# Editing a minibinder against a DUF429 protein

The target is a DUF429 domain-containing protein from Bacteroidota, possibly a single domain of it: MVLFAGIDYGSKLAGTTAIAWQEDGKMQLLLSEKKKDADVWLLDVIVAAGIQYIFIDAPLSLPIVYTQPNMEGDYFYRDADRITGAMSPMFLGGLTARAMRLSRQLQQVGVQSTEVYPAHLKRVMGEDWLAQLAQSTGFTLDEISASNNHQQDALLAWLSGWRWHHHTADIIGDPKEGQIVI

The starting design is a 70-residue minibinder: RKIETDEDLAAAFKELMKELNKAKSEEEFLDILEGYDFAENSNVEKMIADGDHYKKMTDIAKKQGRGKLQ

Structure prediction before any mutation:
């Protein structure tokens, strides 16, 4: 079985980056440490665990105007951003650059990256999203309990990965500008 | 970078576009973009959503050209 992880991607040093993945029937749920580079930490965790796919809460692409020489379009928002209400990759700036760089590094070691949006999935599912996750996946609430909001967002990111694997995910946006999986 | 006024936002974005046009590789492009974080706790998204700022920023981007990522 191919291992995949959900990631809530925070600032480099704040200790707000979280990762979730299933291993041997158990949900693993980790949080980065303050004052330590979350990108180095994520890469180490992903490689050590043998994770082959990540589902990450950060822009992995730019509006098409920046990548296609003669294309016109929005300078701030991708098609997927407009549909979901996501913040512009350009105004996220540093987060976008970090995420795209991490994605390239992971691709070099055979790890695929997919962009997700936990807050949007949560809005679609409602406030009982955790119970719905447990019911869909067979986990008990105790097995997936998270005390930190970042860990909860990582679990929502993982759920988008689970839905993608089970062909129940929504794939949003023009593929020429990058898509967001819910 | 501190963004407190419409002029601050316009200046910051104009500088970003100017620098992105200088990039000669994807790595340089991402390094430049990484240095421009317009909002941690700011109203930048709200300022852009007001319409007038969006149009102004779009006009700046068109006039300055666009960076290339390849």
């Amino acid at each position: 079985m191919v291992l995949f992880a959900g990631i809530d991607y925070g600032s480099k040093l704040a200790g707000t980056t979280a990762i979730a993945w299933q291993e041997d029937g158990k949900m693993q749920l980790l949080l980065s440490e303050k004052k330590k580079d979350a990108d180095v930490w994520l890469l180490d965790v992903i490689v050590a665990a043998g994770i082959q796919y990540i589902f990450i809460d950060a822009p992995l692409s730019l509006p098409i105007v920046y990548t296609q020489p003669n294309m016109e379009g929005d300078y701030f928002y991708r098609d997927a951003d407009r549909i979901t209400g996501a913040m512009s990759p350009m105004f996220l700036g540093g987060l976008t650059a970090r995420a795209m760089r991490l994605s390239r590094q992971l691709q070099q070691v055979g790890v695929q990256s997919t962009e997700v949006y936990p807050a949007h999935l949560k809005r679609v599912m409602g406030e009982d999203w955790l119970a719905q996750l447990a019911q869909s996946t067979g986990f008990t609430l105790d097995e997936i309990s998270a005390s930190n909001n970042h860990q909860q967002d990582a679990l929502l990111a993982w759920l988008s990965g689970w839905r993608w694997h089970h062909h129940t995910a929504d794939i949003i946006g023009d593929p020429k500008e990058g898509q967001i999986v819910i | 970078r501190k963004i407190e006024t419409d002029e601050d936002l316009a200046a910051a974005f104009k500088e970003l576009m100017k620098e992105l046009n200088k990039a000669k590789s994807e790595e340089e492009f991402l390094d430049i973009l990484e240095g421009y974080d317009f909002a941690e706790n700011s109203n930048v998204e709200k300022m852009i959503a007001d319409g007038d700022h969006y149009k102004k920023m779009t006009d700046i981007a068109k006039k300055q050209g666009r960076g290339k990522l390849q």

The target site combines an aromatic patch (Tyr66, Tyr75, Phe76, Tyr77), a nonpolar stretch around Phe91 and Ala97, and a basic group formed by Lys12, Arg101 and Arg104. The binder meets it with four helices and their adjoining loops.

All structures and binding effects described here are computed, not measured. Each design is compared with the parent sequence, the best one up to that point.

## His53 to Val and Lys68 to Leu

What happens when binder residues in helix 4 and the tail become nonpolar?

Result: The pair is predicted to boost binding, and both edits enter the parent sequence. Neither histidine nor valine at 53 has a lasting target contact, and Leu68, like the lysine, only grazes target Tyr66. Binder Glu27 loses its salt bridge to target Arg101. These contacts do not explain the gain, and neither edit can be credited alone.

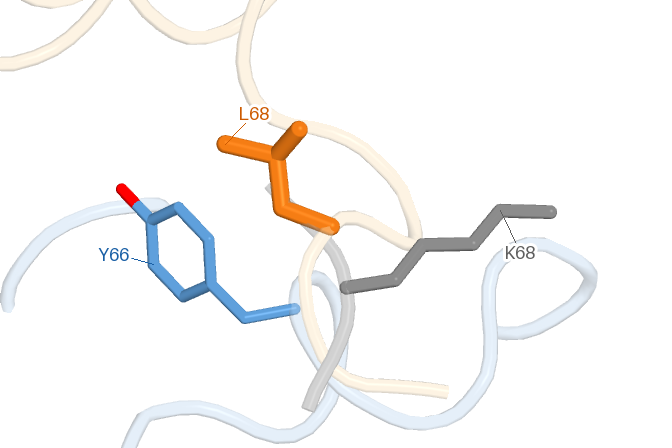
Lys68 to Leu beside target Tyr66, with the old side chain gray, the new one orange and target residues blue. These views use one predicted model apiece and draw its polar contacts as dashes; the text counts only contacts that most of the models share.

## Met57 to Phe

How does an aromatic ring fare at this position in binder helix 4?

Result: Predicted affinity is lower, so Met57 stays. Both side chains rest against target Phe76 and Phe91. With the partners unchanged, the bulky, rigid ring may simply fit less well than a flexible methionine.

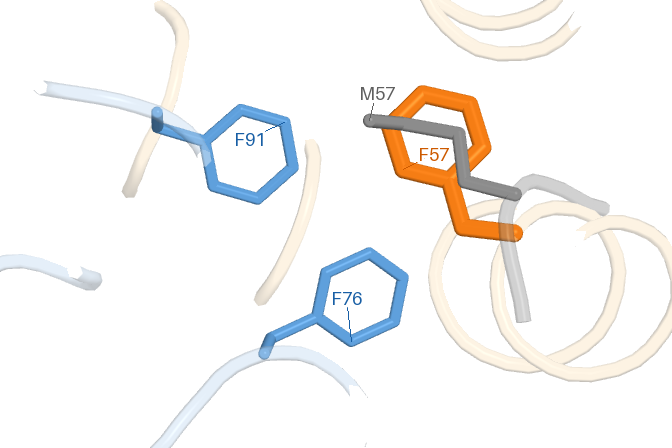
Met57 to Phe, with target Phe76 and Phe91.

## Asp37 to Glu

What does lengthening an acidic side chain in a binder loop do?

Result: The edit is predicted to diminish binding and is dropped. Asp37 brushes target Phe91, Leu92 and Gly94, whereas glutamate keeps no consistent contact. Binder Glu34 also loses touch with target Gly94, and binder Arg66 with target Tyr75. The shorter acid may suit the shape of this loop better.

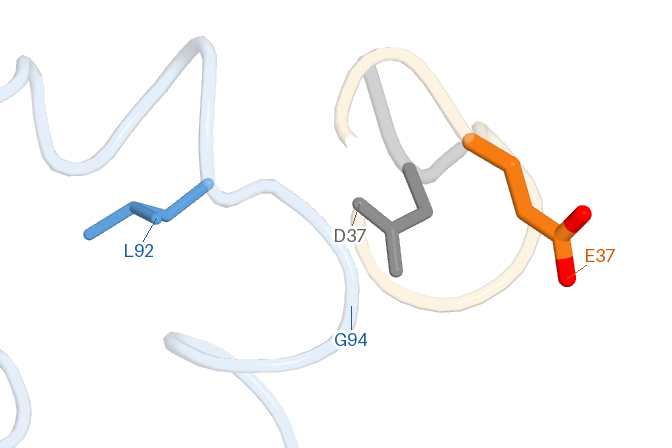
Asp37 to Glu, with target Leu92 and Gly94.

## Phe29 to Tyr

What follows from adding a hydroxyl to this ring in binder helix 2?

Result: Predicted affinity is about the same, and the parent sequence keeps Phe29. Either ring lies against target Leu62. The hydroxyl seems to be accommodated without finding a partner of its own.

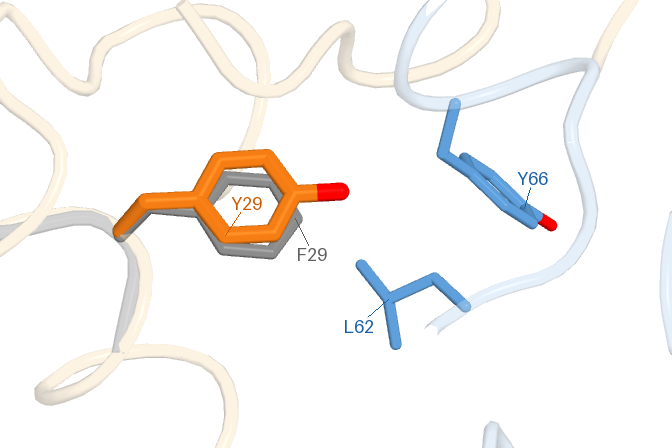
Phe29 to Tyr, with target Leu62 and Tyr66.

## Tyr54 to Phe

And what follows from removing a hydroxyl in binder helix 4?

Result: This edit is predicted to diminish binding, so Tyr54 remains. Phenylalanine still meets target Phe76 and Tyr77 but cannot make tyrosine's hydrogen bond to target Asp74. That bond is a likely source of the difference, although binder Leu69 also loses a backbone hydrogen bond to target Tyr66.

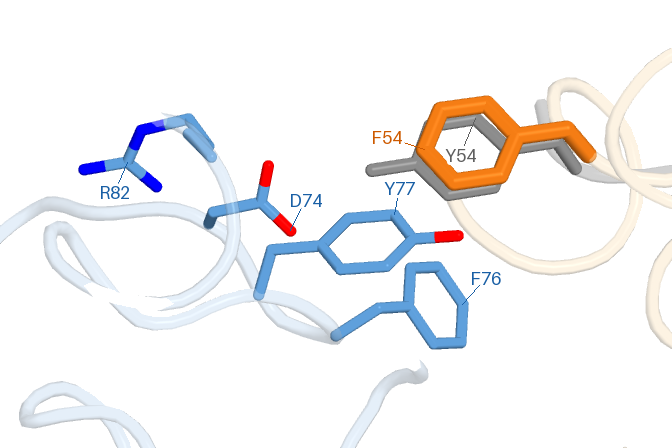
Tyr54 to Phe, with target Asp74, Phe76, Tyr77 and Arg82.

## Met57 to Leu and Lys62 to Leu

How does the design respond to two new leucines in binder helix 4?

Result: Predicted affinity falls, and neither edit is kept. Leu57 retains methionine's contacts with target Phe76 and Phe91, and the leucine replacing binder Lys62 still leans on target Tyr75. Elsewhere, binder Leu30 loses contact with target Arg101. The contacts give no clear cause, and this design cannot separate the two edits.

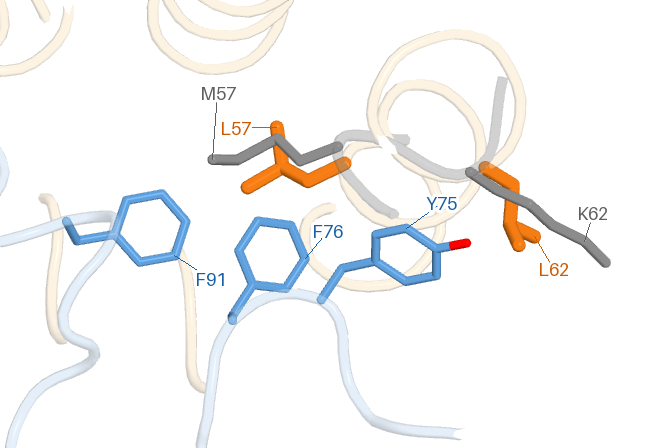
Met57 to Leu and Lys62 to Leu, with target Tyr75, Phe76 and Phe91.

## Phe13 to Tyr and Asp37 to Glu

What if a hydroxyl in binder helix 1 accompanies the longer loop acid?

Result: The pair is predicted to diminish binding sharply and is discarded. In the parent sequence, Phe13 sits against target Phe76 and Asp37 skims the stretch around target Leu92. The variant cannot be placed reliably on the target. Glu37 alone costs less, which suggests that Tyr13 adds to the loss, perhaps by bringing a polar group into a nonpolar contact.

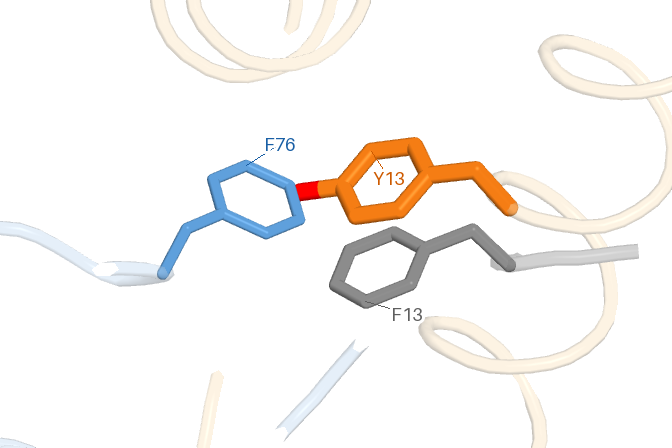
Phe13 to Tyr, with target Phe76.

## Tyr54 to Trp

What does a larger ring system do at binder position 54?

Result: Predicted affinity is lower, and tyrosine is retained. Tryptophan lies against target Asp74, Phe76 and Tyr77, but the hydrogen bond to Asp74 is gone, as it is with phenylalanine. Extra ring surface apparently does not make up for a well-placed hydroxyl.

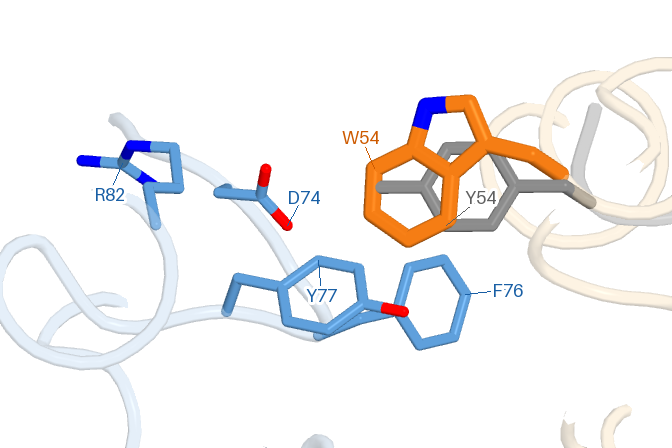
Tyr54 to Trp, with target Asp74, Phe76, Tyr77 and Arg82.

## Asp31 to Leu and Glu34 to Arg

What happens when one acid in binder helix 2 turns nonpolar and another turns basic?

Result: Predicted affinity drops steeply, so both acids stay. Asp31 forms a salt bridge with target Arg101. Glu34 pairs with target Lys12 and Arg101 while resting against Gly94, Ala97 and Arg98. The variant has no dependable modelled position. Removing these acids and adding a positive charge beside a basic surface plausibly explains the loss, though each edit's share is unknown.

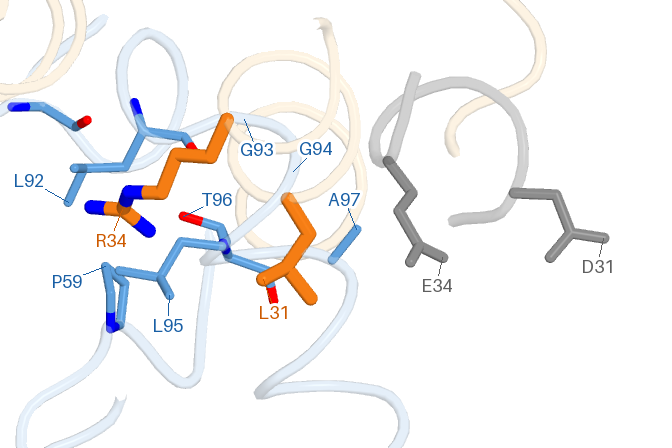
Glu34 to Arg and Asp31 to Leu, with the variant laid onto the parent's pose near target Leu92, Gly94 and Ala97.

## Met57 to Leu and Gly67 to Ile

How does Leu57 fare alongside a branched side chain in the binder's tail?

Result: Predicted binding is essentially unchanged, and the parent sequence stands. Leu57 again meets target Phe76 and Phe91, while Ile67, like glycine, makes only glancing contact with target Val65 and Tyr66. Leucine may therefore be acceptable at 57, which would implicate Lys62 to Leu in the earlier pair. Ile67 could also be masking a cost.

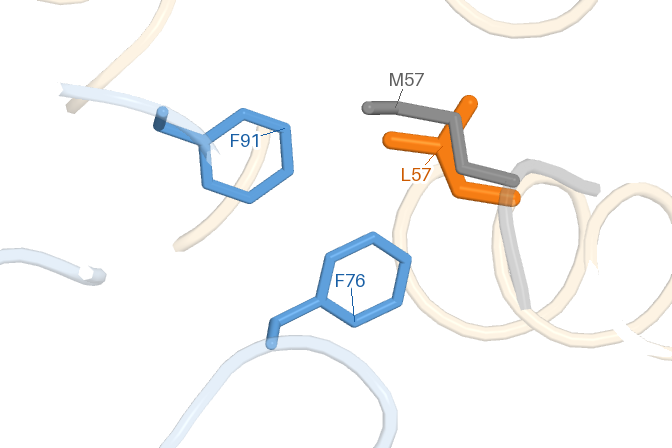
Met57 to Leu, with target Phe76 and Phe91.

## Glu34 to Gln and Lys62 to Leu

What comes of making both of these binder positions uncharged?

Result: The edits are predicted to diminish binding greatly, and neither is adopted. No trustworthy placement emerges for the variant. In the parent sequence, Glu34 bridges to target Lys12 and Arg101, and Lys62 lies along target Tyr75. Glutamine has nearly glutamate's shape but cannot form salt bridges. Since Lys62 to Leu appears earlier with a smaller loss, the missing charge at 34 is the likelier cause, though it is not tested alone.

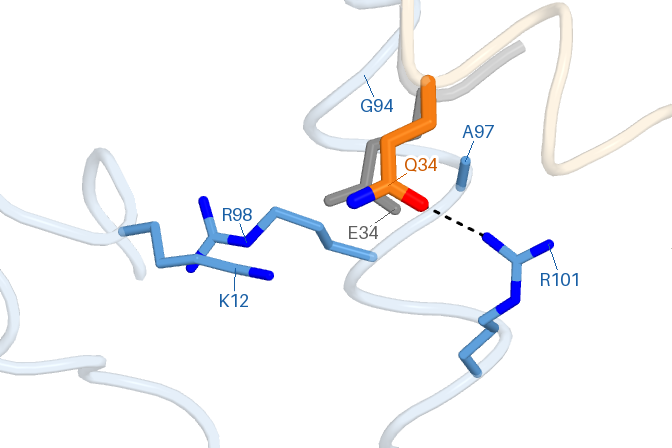
Glu34 to Gln, with target Lys12, Gly94, Ala97, Arg98 and Arg101.

## Leu30 to Glu

How does an additional acid in binder helix 2 affect the design?

Result: Predicted affinity is far lower, so Leu30 is kept. Leucine nestles against target Ala97, Met100 and Arg101, and the glutamate variant cannot be positioned with confidence. Although an arginine is close, this spot probably needs nonpolar packing, and burying a carboxylate is costly.

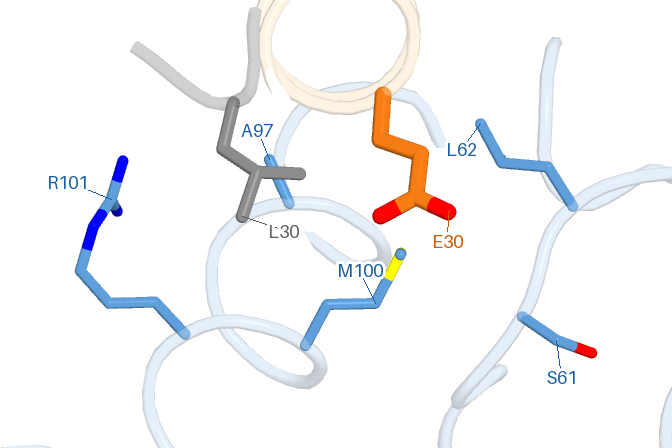
Leu30 to Glu, with the variant laid onto the parent's pose near target Leu62, Ala97, Met100 and Arg101.

## Met17 to Phe

What does replacing methionine with a ring do in binder helix 1?

Result: The edit is predicted to boost binding, and Phe17 joins the parent sequence. Met17 only just reaches target Met90, whereas phenylalanine settles against target Tyr66 and Phe76. Binder Phe13 also gains contact with target Met90 and Phe91. The ring probably fills space that methionine leaves open. The same swap has the opposite outcome at 57, where methionine already meets its partners.

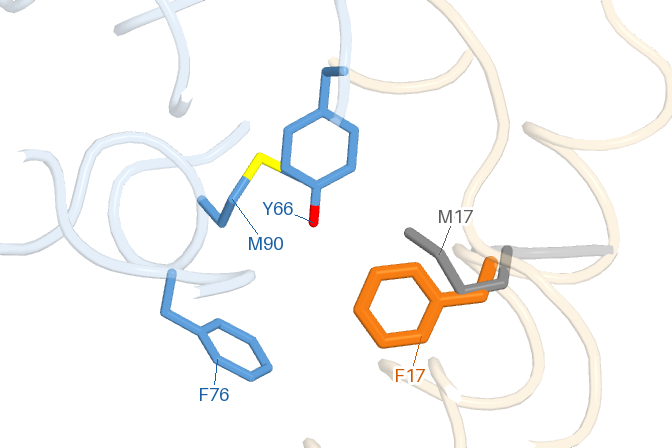
Met17 to Phe, with target Tyr66, Phe76 and Met90.

## Ile48 to Ala

What is the effect of shortening this side chain in binder helix 3?

Result: Predicted affinity is higher, and Ala48 is carried forward. Alanine keeps isoleucine's contacts with target Met87 and Phe91, and its backbone now forms a hydrogen bond with target Tyr77. Binder Phe17 reaches target Met90 and binder Glu27 pairs with target Arg101 and Arg104, while the tail gives up some contacts. The smaller side chain may let the helix sit closer.

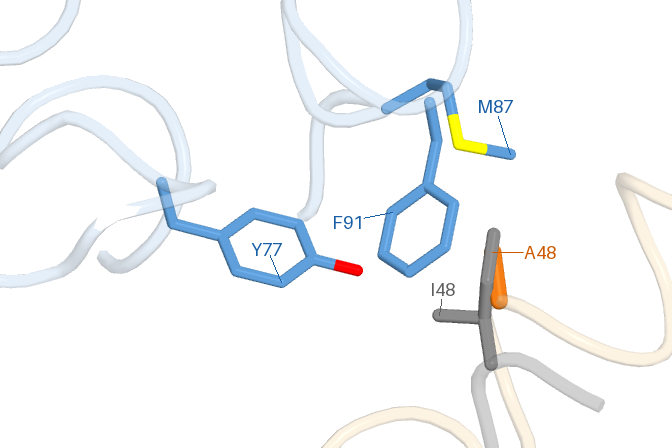
Ile48 to Ala, with target Tyr77, Met87 and Phe91.

## Tyr54 to Asn

How does a small polar side chain behave at binder position 54?

Result: Asparagine is predicted to diminish binding and is not kept. It loses the hydrogen bond to target Asp74 and only skims Phe76 and Tyr77. Of the residues tried here, tyrosine alone combines ring packing with that bond, which probably explains why it is favored.

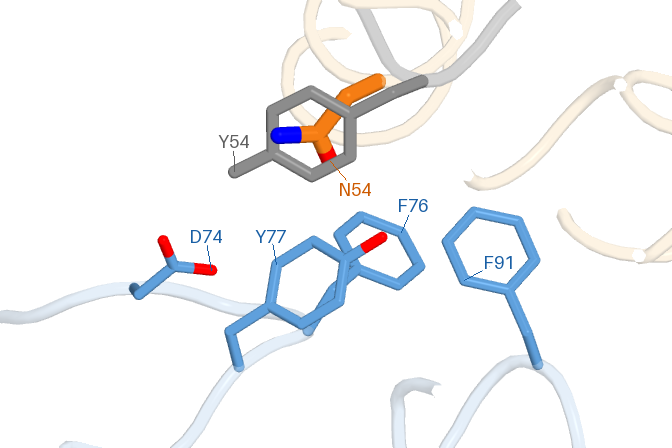
Tyr54 to Asn, with target Asp74, Phe76, Tyr77 and Phe91.

## The final design

The best design carries Met17 to Phe, Ile48 to Ala, His53 to Val and Lys68 to Leu. Its predicted affinity is far higher than that of the starting design, and its interface is modelled with confidence.

Its sequence is: RKIETDEDLAAAFKELFKELNKAKSEEEFLDILEGYDFAENSNVEKMAADGDVYKKMTDIAKKQGRGLLQ

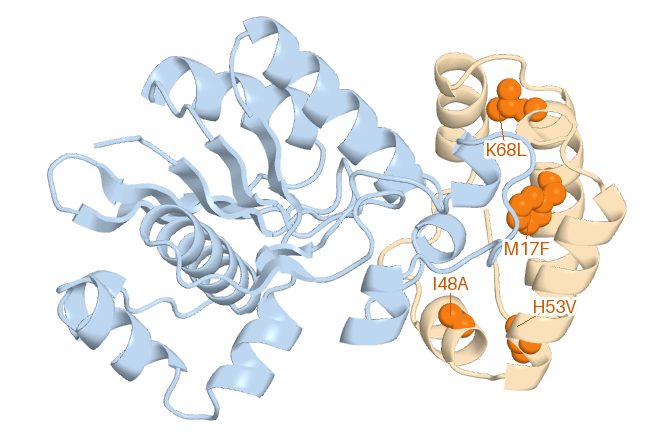
The whole final complex, with the target pale blue, the binder pale orange and the side chains that differ from the start as orange spheres.

## What this target wants from a binder

At the aromatic patch, the predictions favor phenylalanine at binder positions 13 and 17, against target Phe76 and Met90. They favor tyrosine at 54, which packs there while hydrogen bonding to target Asp74. Beside target Phe91, they favor a small alanine at binder position 48 and methionine, or possibly leucine, at 57.

Along binder helix 2, they favor nonpolar Leu30 against target Ala97 and Met100, with acids nearby facing target Lys12, Arg101 and Arg104. The evidence points most to binder Glu34, though only through paired edits. Binder position 29 accepts phenylalanine or tyrosine, and Val53 and Leu68 are favored together for unclear reasons.

The predictions argue against an acid at binder position 30, phenylalanine at 57, glutamate at 37, and phenylalanine, tryptophan or asparagine at 54. Less certainly, they also argue against losing the negative charge at 34, or placing tyrosine at 13 or leucine at 62.